How does an antibody grip a surface made largely of loops, where exposed backbone and charged side chains lie among aromatic rings? Polar groups need partners to replace the water they lose, while rings need close nonpolar cover. The target posing this problem is peptide methionine sulfoxide reductase MsrB. All structures and changes in binding here come from computation, not experiment.

Target: MSNEKESNDLTPEQRYVTQDHGTEPAYSGKYNDTKTEGSYNCVCCGVELFSSSSKFDSGTGWPSFWEPASDESVETQEDLTLGMKRIEVHCQNCQAHLGHVFPDGPQPTGLRYCINSVSLDLEPKNLEED

Starting antibody Fv: VH: QVQLVETGGGLVQPGGSLRLSCEASEIDFSRHNLTWVRQAPGKGLEWVSLIAVNGKTFLSDSLKGRFTVSRDNSKNTMNLEMNSLRAGDTAVYYCAREEDRIGSSGLVWGQGTTVTVSS VL: AIQLTQSPSSLSASVGDRVTITCQATHDVPSNLNWYQQKPGKAPKLLIYDVSFLHTGVPSRFSGSGFGTTFTFTISSLQPEDIATYFCHQFYNAQEIFGPGTKVEIK

Here is the predicted structure of the unmutated complex.
């Protein structure tokens, strides 16, 4: 399989976001308040998208990152017209919808990647069974 | 698109209590954050509370200790318990939710229910 | 805490006029500022979300712009059905923050 947006193992909420371009409600996602160090991977294909080191509290109620894990983690499209336009963010590997990026973020990038928790799977730095 | 319906408003004496409810047909409340906003006669909009999908509650600082928000997903309702009511609580109370299809914090509102606190 | 102000507090204009309303935040805010129309006796109606995007079914004469602390709402050609009060709104730190409103009337 596969780099397709669709996966047989996705929950309805994960599919709604990654394939149907839905958005989870603010403050409802499991990673909004998370401080755990680790890698935020694409829920659909498993590639690393964001690192906990770029995560910040934006006050929006969604997980927010000031940069992707690498230049090749995500795809964006920028369309500068009258007023601000939203720029959609996709997993570069499988094209899963992740969220949006805004130019209202912190230094050093000035960017806020506003990402749905259900599009992510956190791999903690220490993977221990409790 | 969505009809949020508030009930439970009415006339109450200072110091009294009321319970407001918000219901919807054709919308699964378990998938939405839900918000109470009020508007005193001739005044602007004032946030009261938010209850998130995961059950977290947020309440205006000025109303803590007097108001409590809850949800019952099995009944598809949100409720606002209002205690120790004062004349300043007289308002139309709106239920609202965010429009999750557009990925925004923009709100879709019910029609409101009127609470009047007067002796 | 973030507060929103609006100017003017009221205005009166003729049909066909361009109307501009400004919303000012006390701090930089995320680009999720919204605008609502409220007609007398009715609930608010979402017009513009995330600064500049028209909600479904909203006429193109409505527009929004802005960044940081200053946001502008415009009606390019005022119509009789646009008589209402207009509110800006910001969601921040789990709070719904509203401007005080701008009342728009026809001359």
């Amino acid at each position: 399989m596969s780099n397709e947006k669709e996966s047989n193992d996705l929950t309805p909420e994960q599919r709604y976001v990654t394939q149907d371009h839905g958005t989870e409600p603010a403050y409802s996602g499991k990673y909004n308040d998370t401080k755990t160090e680790g890698s935020y991977n694409c829920v659909c294909c498993g590639v690393e998208l964001f690192s906990s080191s770029s995560k910040f509290d934006s006050g929006t109620g969604w997980p927010s990152f000031w940069e992707p894990a690498s230049d090749e983690s995500v795809e964006t499209q920028e369309d500068l017209t009258l007023g601000m336009k939203r720029i959609e963010v996709h997993c570069q590997n499988c094209q899963a919808h992740l969220g949006h990026v805004f130019p209202d973020g912190p230094q050093p990038t000035g960017l806020r990647y506003c990402i749905n928790s259900v599009s992510l799977d956190l791999e903690p730095k220490n993977l221990e069974e409790d | 698109q969505v009809q949020l319906v508030e009930t439970g408003g009415g006339l109450v004496q200072p110091g009294g209590s009321l319970r407001l409810s918000c219901e919807a047909s054709e919308i699964d409340f378990s998938r939405h954050n839900l918000t109470w906003v009020r508007q005193a006669p001739g005044k602007g909009l004032e946030w009261v509370s938010l209850i998130a999908v995961n059950g977290k509650t947020f309440l205006s600082d000025s109303l803590k200790g007097r108001f409590t928000v809850s949800r019952d997903n099995s009944k598809n309702t949100m409720n606002l318990e209002m205690n120790s009511l004062r004349a300043g609580d007289t308002a139309v109370y709106y239920c609202a939710r965010e429009e999750d299809r557009i990925g925004s914090s923009g709100l879709v509102w019910g029609q409101g229910t009127t609470v009047t606190v007067s002796s | 805490a973030i507060q929103l102000t609006q100017s003017p507090s009221s205005l009166s204009a003729s049909v066909g006029d361009r109307v501009t309303i400004t919303c000012q935040a006390t701090h930089d805010v995320p680009s999720n500022l919204n605008w609502y129309q409220q007609k007398p006796g009715k609930a608010p109606k979402l017009l513009i979300y995330d600064v500049s995007f028209l909600h479904t079914g909203v006429p193109s004469r409505f527009s929004g712009s802005g960044f940081g602390t200053t946001f502008t709402f415009t009606i390019s050609s005022l119509q009789p059905e646009d008589i209402a009060t207009y509110f800006c709104h910001q969601f921040y730190n789990a709070q719904e923050i509203f401007g005080p409103g701008t009342k728009v009337e026809i001359k």

Numbering runs sequentially along each chain. Antibody residues are marked heavy or light, and all others belong to the target. Each mutant is compared with the template, the best design so far.

What happens with heavy N33G and light A94G?

Result: The mutant is a poorer predicted binder. In the template, heavy Asn33 hydrogen-bonds to the Ala26 backbone, while light Ala94 rests against Tyr27 and bonds to it through its own backbone. The mutant cannot be placed reliably, so any loosening by the glycines is conjecture.

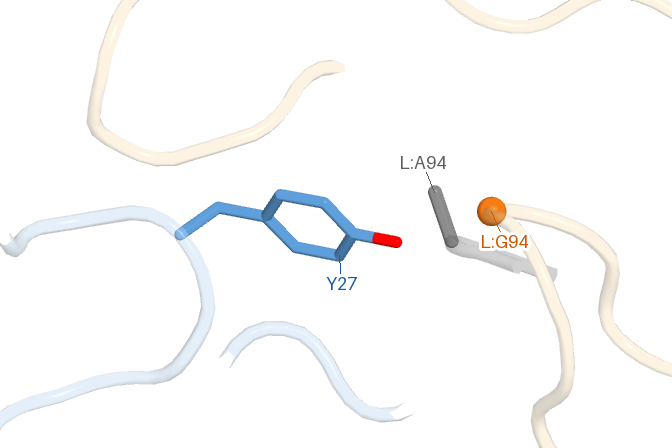
Light A94G beside Tyr27, with the old side chain gray, the new one orange and target residues blue. Throughout, dashed lines are the polar contacts of just the one model drawn; the text goes by what most predictions agree on, which may be fewer bonds.

How does heavy I102D/G103M fare in CDR-H3?

Result: A predicted gain, and this becomes the template. Heavy Gly103 only grazed Thr23, whereas methionine reaches Trp62, Gly99, Cys114, Ile115 and Asn116. Heavy Asp102 keeps the backbone bond to Arg86 and adds contact with His100. A flexible, nonpolar chain plausibly suits this pocket, though neither mutation is tested alone.

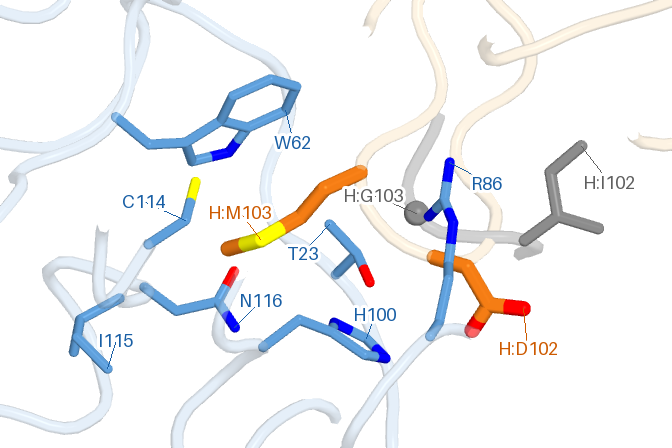
Heavy I102D/G103M with Trp62, Arg86, His100 and Cys114.

What does heavy N54T do in CDR-H2?

Result: Predicted binding is about level, and the template stays. Asparagine now only brushes Tyr27 and Ser28. Threonine settles against Ser28, a contact apparently worth little.

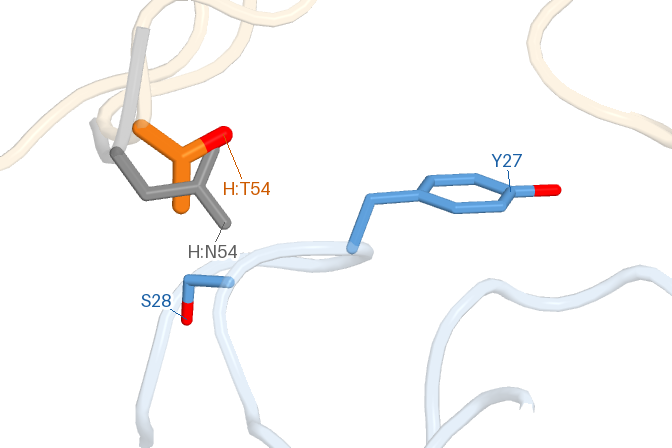
Heavy N54T near Tyr27 and Ser28.

What of heavy D102G with light F53R/F91Y/A94S?

Result: The predicted loss is large. These mutations disturb heavy Asp102 at Arg86 and His100, light Phe53 at Met84 and Arg86, and light Phe91 and light Ala94 at Tyr27. Arginine might repel Arg86, but without a dependable model of the complex the cause stays open.

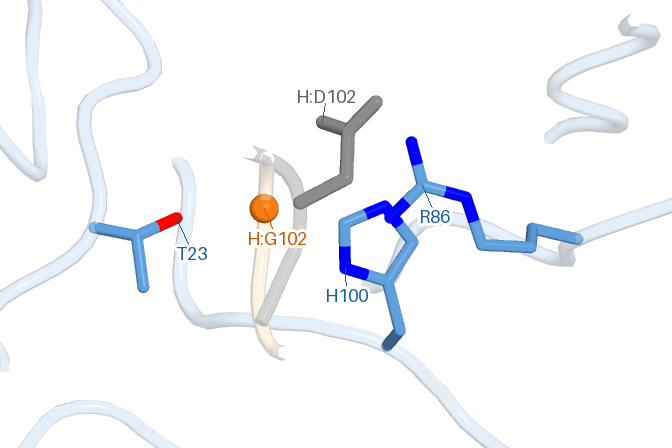
Heavy D102G with Thr23, Arg86 and His100.

How does light F91V, in CDR-L3, compare?

Result: It is a poorer predicted binder. Phenylalanine lies against Ala26 and Tyr27, while valine scarcely reaches Tyr27 and Gly59. The shorter side chain probably leaves this loop less well covered.

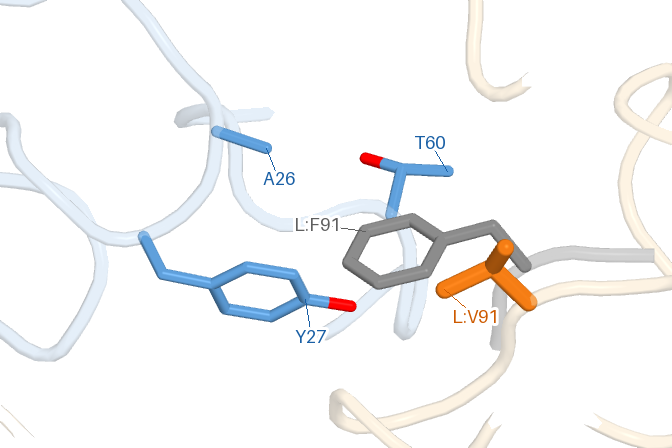
Light F91V with Ala26, Tyr27 and Thr60.

What follows from light D28E/P30G in CDR-L1?

Result: A predicted loss. Neither acid at light 28 holds a steady contact. Light Pro30 sat against Thr60, but glycine only skims Asp104, so the loss of proline's packing and rigidity is the likelier explanation.

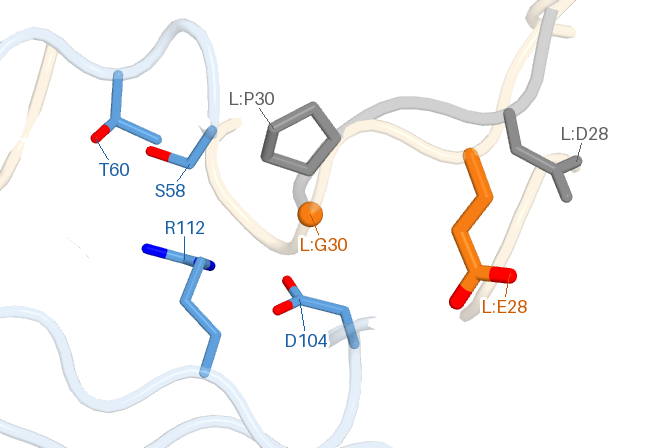
Light D28E/P30G with Ser58, Thr60, Asp104 and Arg112.

Where does light N32F/F53Y/F91L/N93R lead?

Result: The mutant is a poorer predicted binder. Yet light Phe32 gains packing on Thr60 and Trp62, and light Arg93 adds a salt bridge to Asp57 and a backbone bond to Tyr27. Meanwhile, light Tyr53 loses Arg86 and light Leu91 loses Ala26. Those losses may outweigh the additions, so new contacts alone are an unreliable guide.

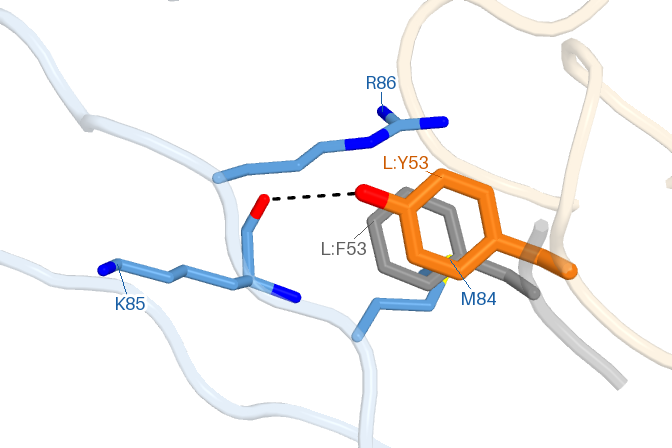
Light F53Y with Met84, Lys85 and Arg86.

What is the effect of heavy F58I?

Result: Predicted binding hardly moves, and the template is kept. Isoleucine gives up the ring's contact with Tyr27, and heavy Lys56 loses its salt bridge to Asp33, while heavy Val53 picks up Ser28. The lost contacts seem dispensable or compensated.

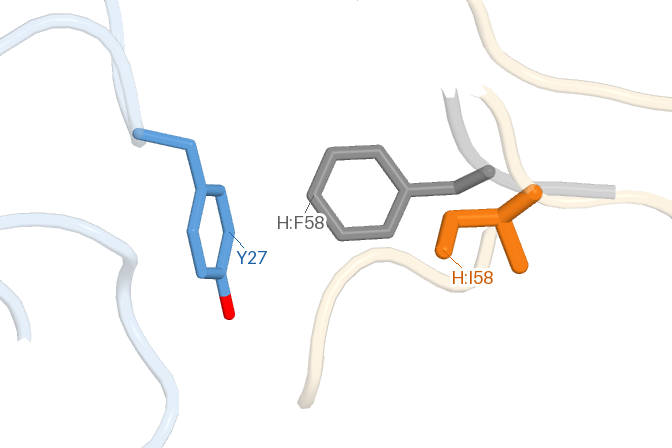
Heavy F58I beside Tyr27.

What about heavy D100F, in CDR-H3?

Result: The predicted gain is large, making this the template. Aspartate had no lasting contact, whereas phenylalanine nestles against Thr23, Pro25, Ala26 and Trp62. Heavy Asp102 and heavy Met103 also gain backbone bonds to Thr23, although light Ser31 loses one to Asp104. The ring probably covers a nonpolar patch and helps seat the whole loop.

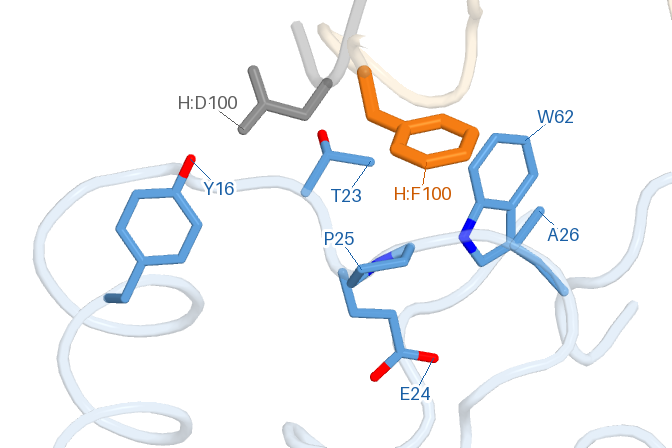
Heavy D100F with Thr23, Pro25, Ala26 and Trp62.

How does heavy N54H/F100N/S104N with light P30I perform?

Result: This is a far poorer predicted binder. Heavy Asn100 retains only glancing contact with Thr23 and Pro25, heavy Asn104 drops serine's hydrogen bond to Arg86, and heavy Met103 loses its bond to Thr23. Heavy His54 gains packing on Ser28, and light Ile30 on Asp104. Removing the ring is a likely contributor.

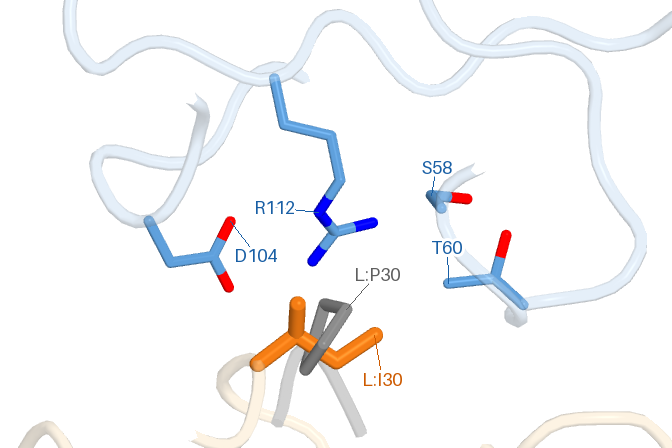
Light P30I with Ser58, Thr60, Asp104 and Arg112.

What comes of heavy N54T/F100Y with light Y49N/V51I?

Result: A better predicted binder, and all these mutations enter the template. Heavy Tyr100 preserves phenylalanine's contacts. Light Asn49, in the framework, hydrogen-bonds to Arg86 where tyrosine made no steady contact, and heavy Asp102 now packs against Arg86 too. Heavy Thr54 touches little, and light Ile51 nothing consistently. Better accommodation of Arg86 may explain the gain, despite heavy Arg101 bringing a like charge close, but no mutation can claim the credit.

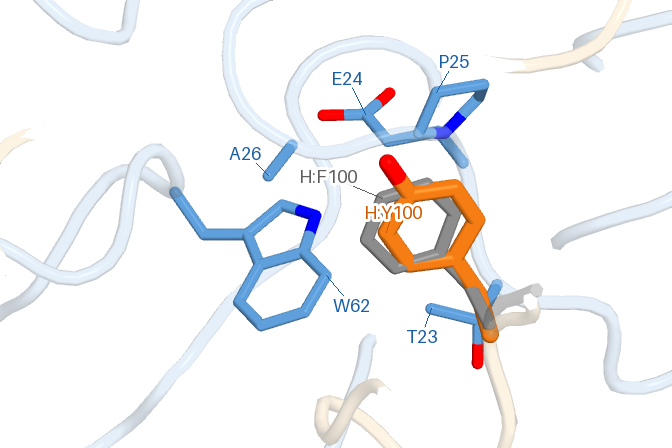
Heavy F100Y with Thr23, Pro25, Ala26 and Trp62.

What happens with heavy Y100F and light D50E/N93D/A94V?

Result: A large predicted loss. Heavy Phe100 and light Val94 keep the old contacts, and light Asp93 adds a backbone bond to Tyr27. Light Glu50, however, loses aspartate's salt bridge to Arg86. The longer acid may misplace its charge, although the contacts do not clearly account for so steep a drop.

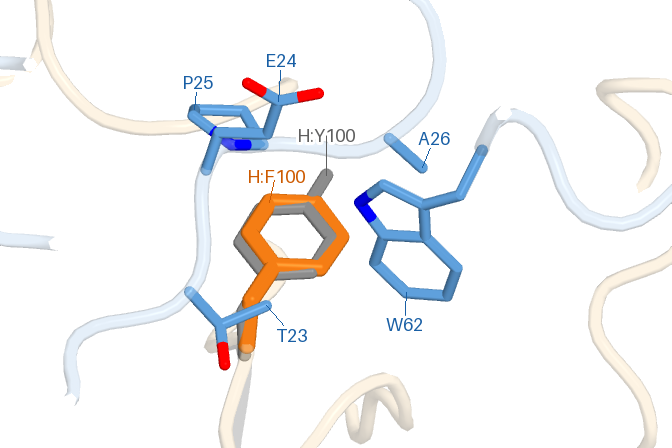
Heavy Y100F with Thr23, Pro25, Ala26 and Trp62.

And heavy F29L/Y100D/D102A with light P30I?

Result: The mutant is a much poorer predicted binder. Heavy Asp100 loses all the ring's packing. Heavy Ala102 forfeits the salt bridge to Arg86 and the bond to Thr23, keeping just a backbone bond to Arg86. Light Ile30 trades Ser58 and Thr60 for Asp104, while heavy 29 stays out of steady contact. Losing ring and charge together probably weakens the hold of CDR-H3.

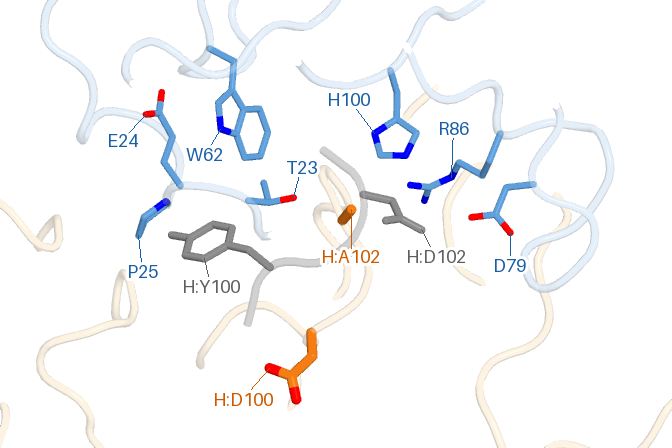
Heavy Y100D/D102A with Thr23, Pro25, Trp62 and Arg86.

How does heavy Y100R fare alone?

Result: It brings a predicted loss. Arginine hydrogen-bonds to the Thr23 backbone and lies along Thr23, Glu24 and Pro25, but abandons Ala26 and Trp62. A long, charged chain appears to cover this patch less well than a flat ring.

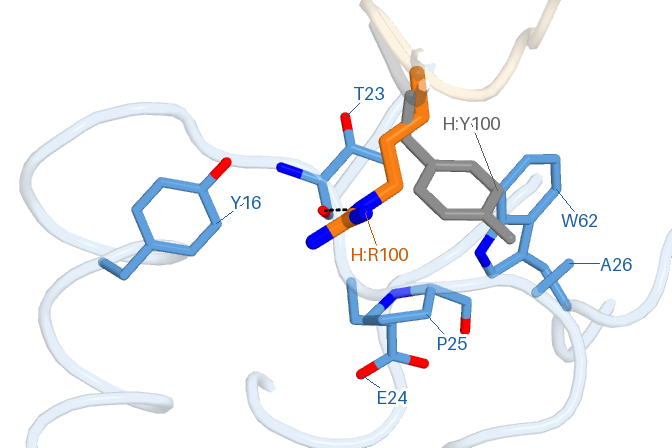
Heavy Y100R with Thr23, Glu24, Pro25 and Trp62.

What does heavy K56H/Y100V/M103H/S104R do?

Result: It is a poorer predicted binder. Heavy Val100 keeps Thr23 and Trp62 but misses Pro25 and Ala26. Heavy His103 hydrogen-bonds to His100 and Asn116, yet loses Ile115 and the backbone bond to Thr23. Heavy Arg104 puts positive charge beside Arg86, light Asn49 loses its bond there, and heavy His56 drops a faint contact with Asp33. Thinner packing and repulsion could both contribute.

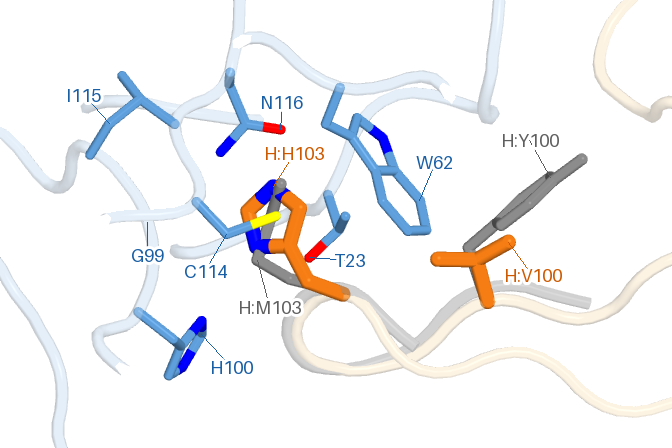
Heavy Y100V/M103H with Thr23, Trp62, His100, Ile115 and Asn116.

The best design overall carries heavy N54T/D100Y/I102D/G103M and light Y49N/V51I. It is a far better predicted binder than the starting antibody, with a confidently modelled interface.

Final design: VH: QVQLVETGGGLVQPGGSLRLSCEASEIDFSRHNLTWVRQAPGKGLEWVSLIAVTGKTFLSDSLKGRFTVSRDNSKNTMNLEMNSLRAGDTAVYYCAREEYRDMSSGLVWGQGTTVTVSS VL: AIQLTQSPSSLSASVGDRVTITCQATHDVPSNLNWYQQKPGKAPKLLINDISFLHTGVPSRFSGSGFGTTFTFTISSLQPEDIATYFCHQFYNAQEIFGPGTKVEIK

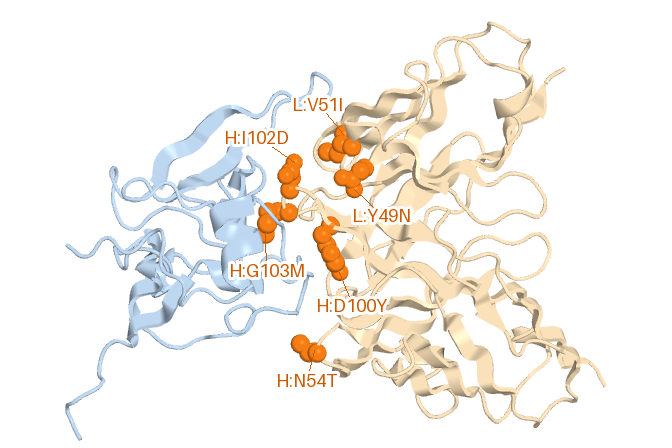
The final complex, with the target pale blue, the antibody pale orange and side chains that differ from the start as orange spheres.

What does this target want, then? The predictions most clearly favor an aromatic ring, phenylalanine or tyrosine, at heavy 100, covering Thr23, Pro25, Ala26 and Trp62. With less direct evidence, they favor methionine at heavy 103, reaching toward Trp62 and Cys114, and short acidic or polar partners for Arg86: heavy Asp102, light Asp50 and light Asn49.

They also favor keeping light Phe91 against Tyr27 and light Pro30 against Thr60. Heavy Asn33 and light Ala94 hold hydrogen bonds to Ala26 and Tyr27, while heavy 54 and heavy 58 seem more forgiving. The changes to avoid, on these predictions, are small or charged side chains at heavy 100, glycine in place of contacting residues and, more tentatively, further positive charge near Arg86.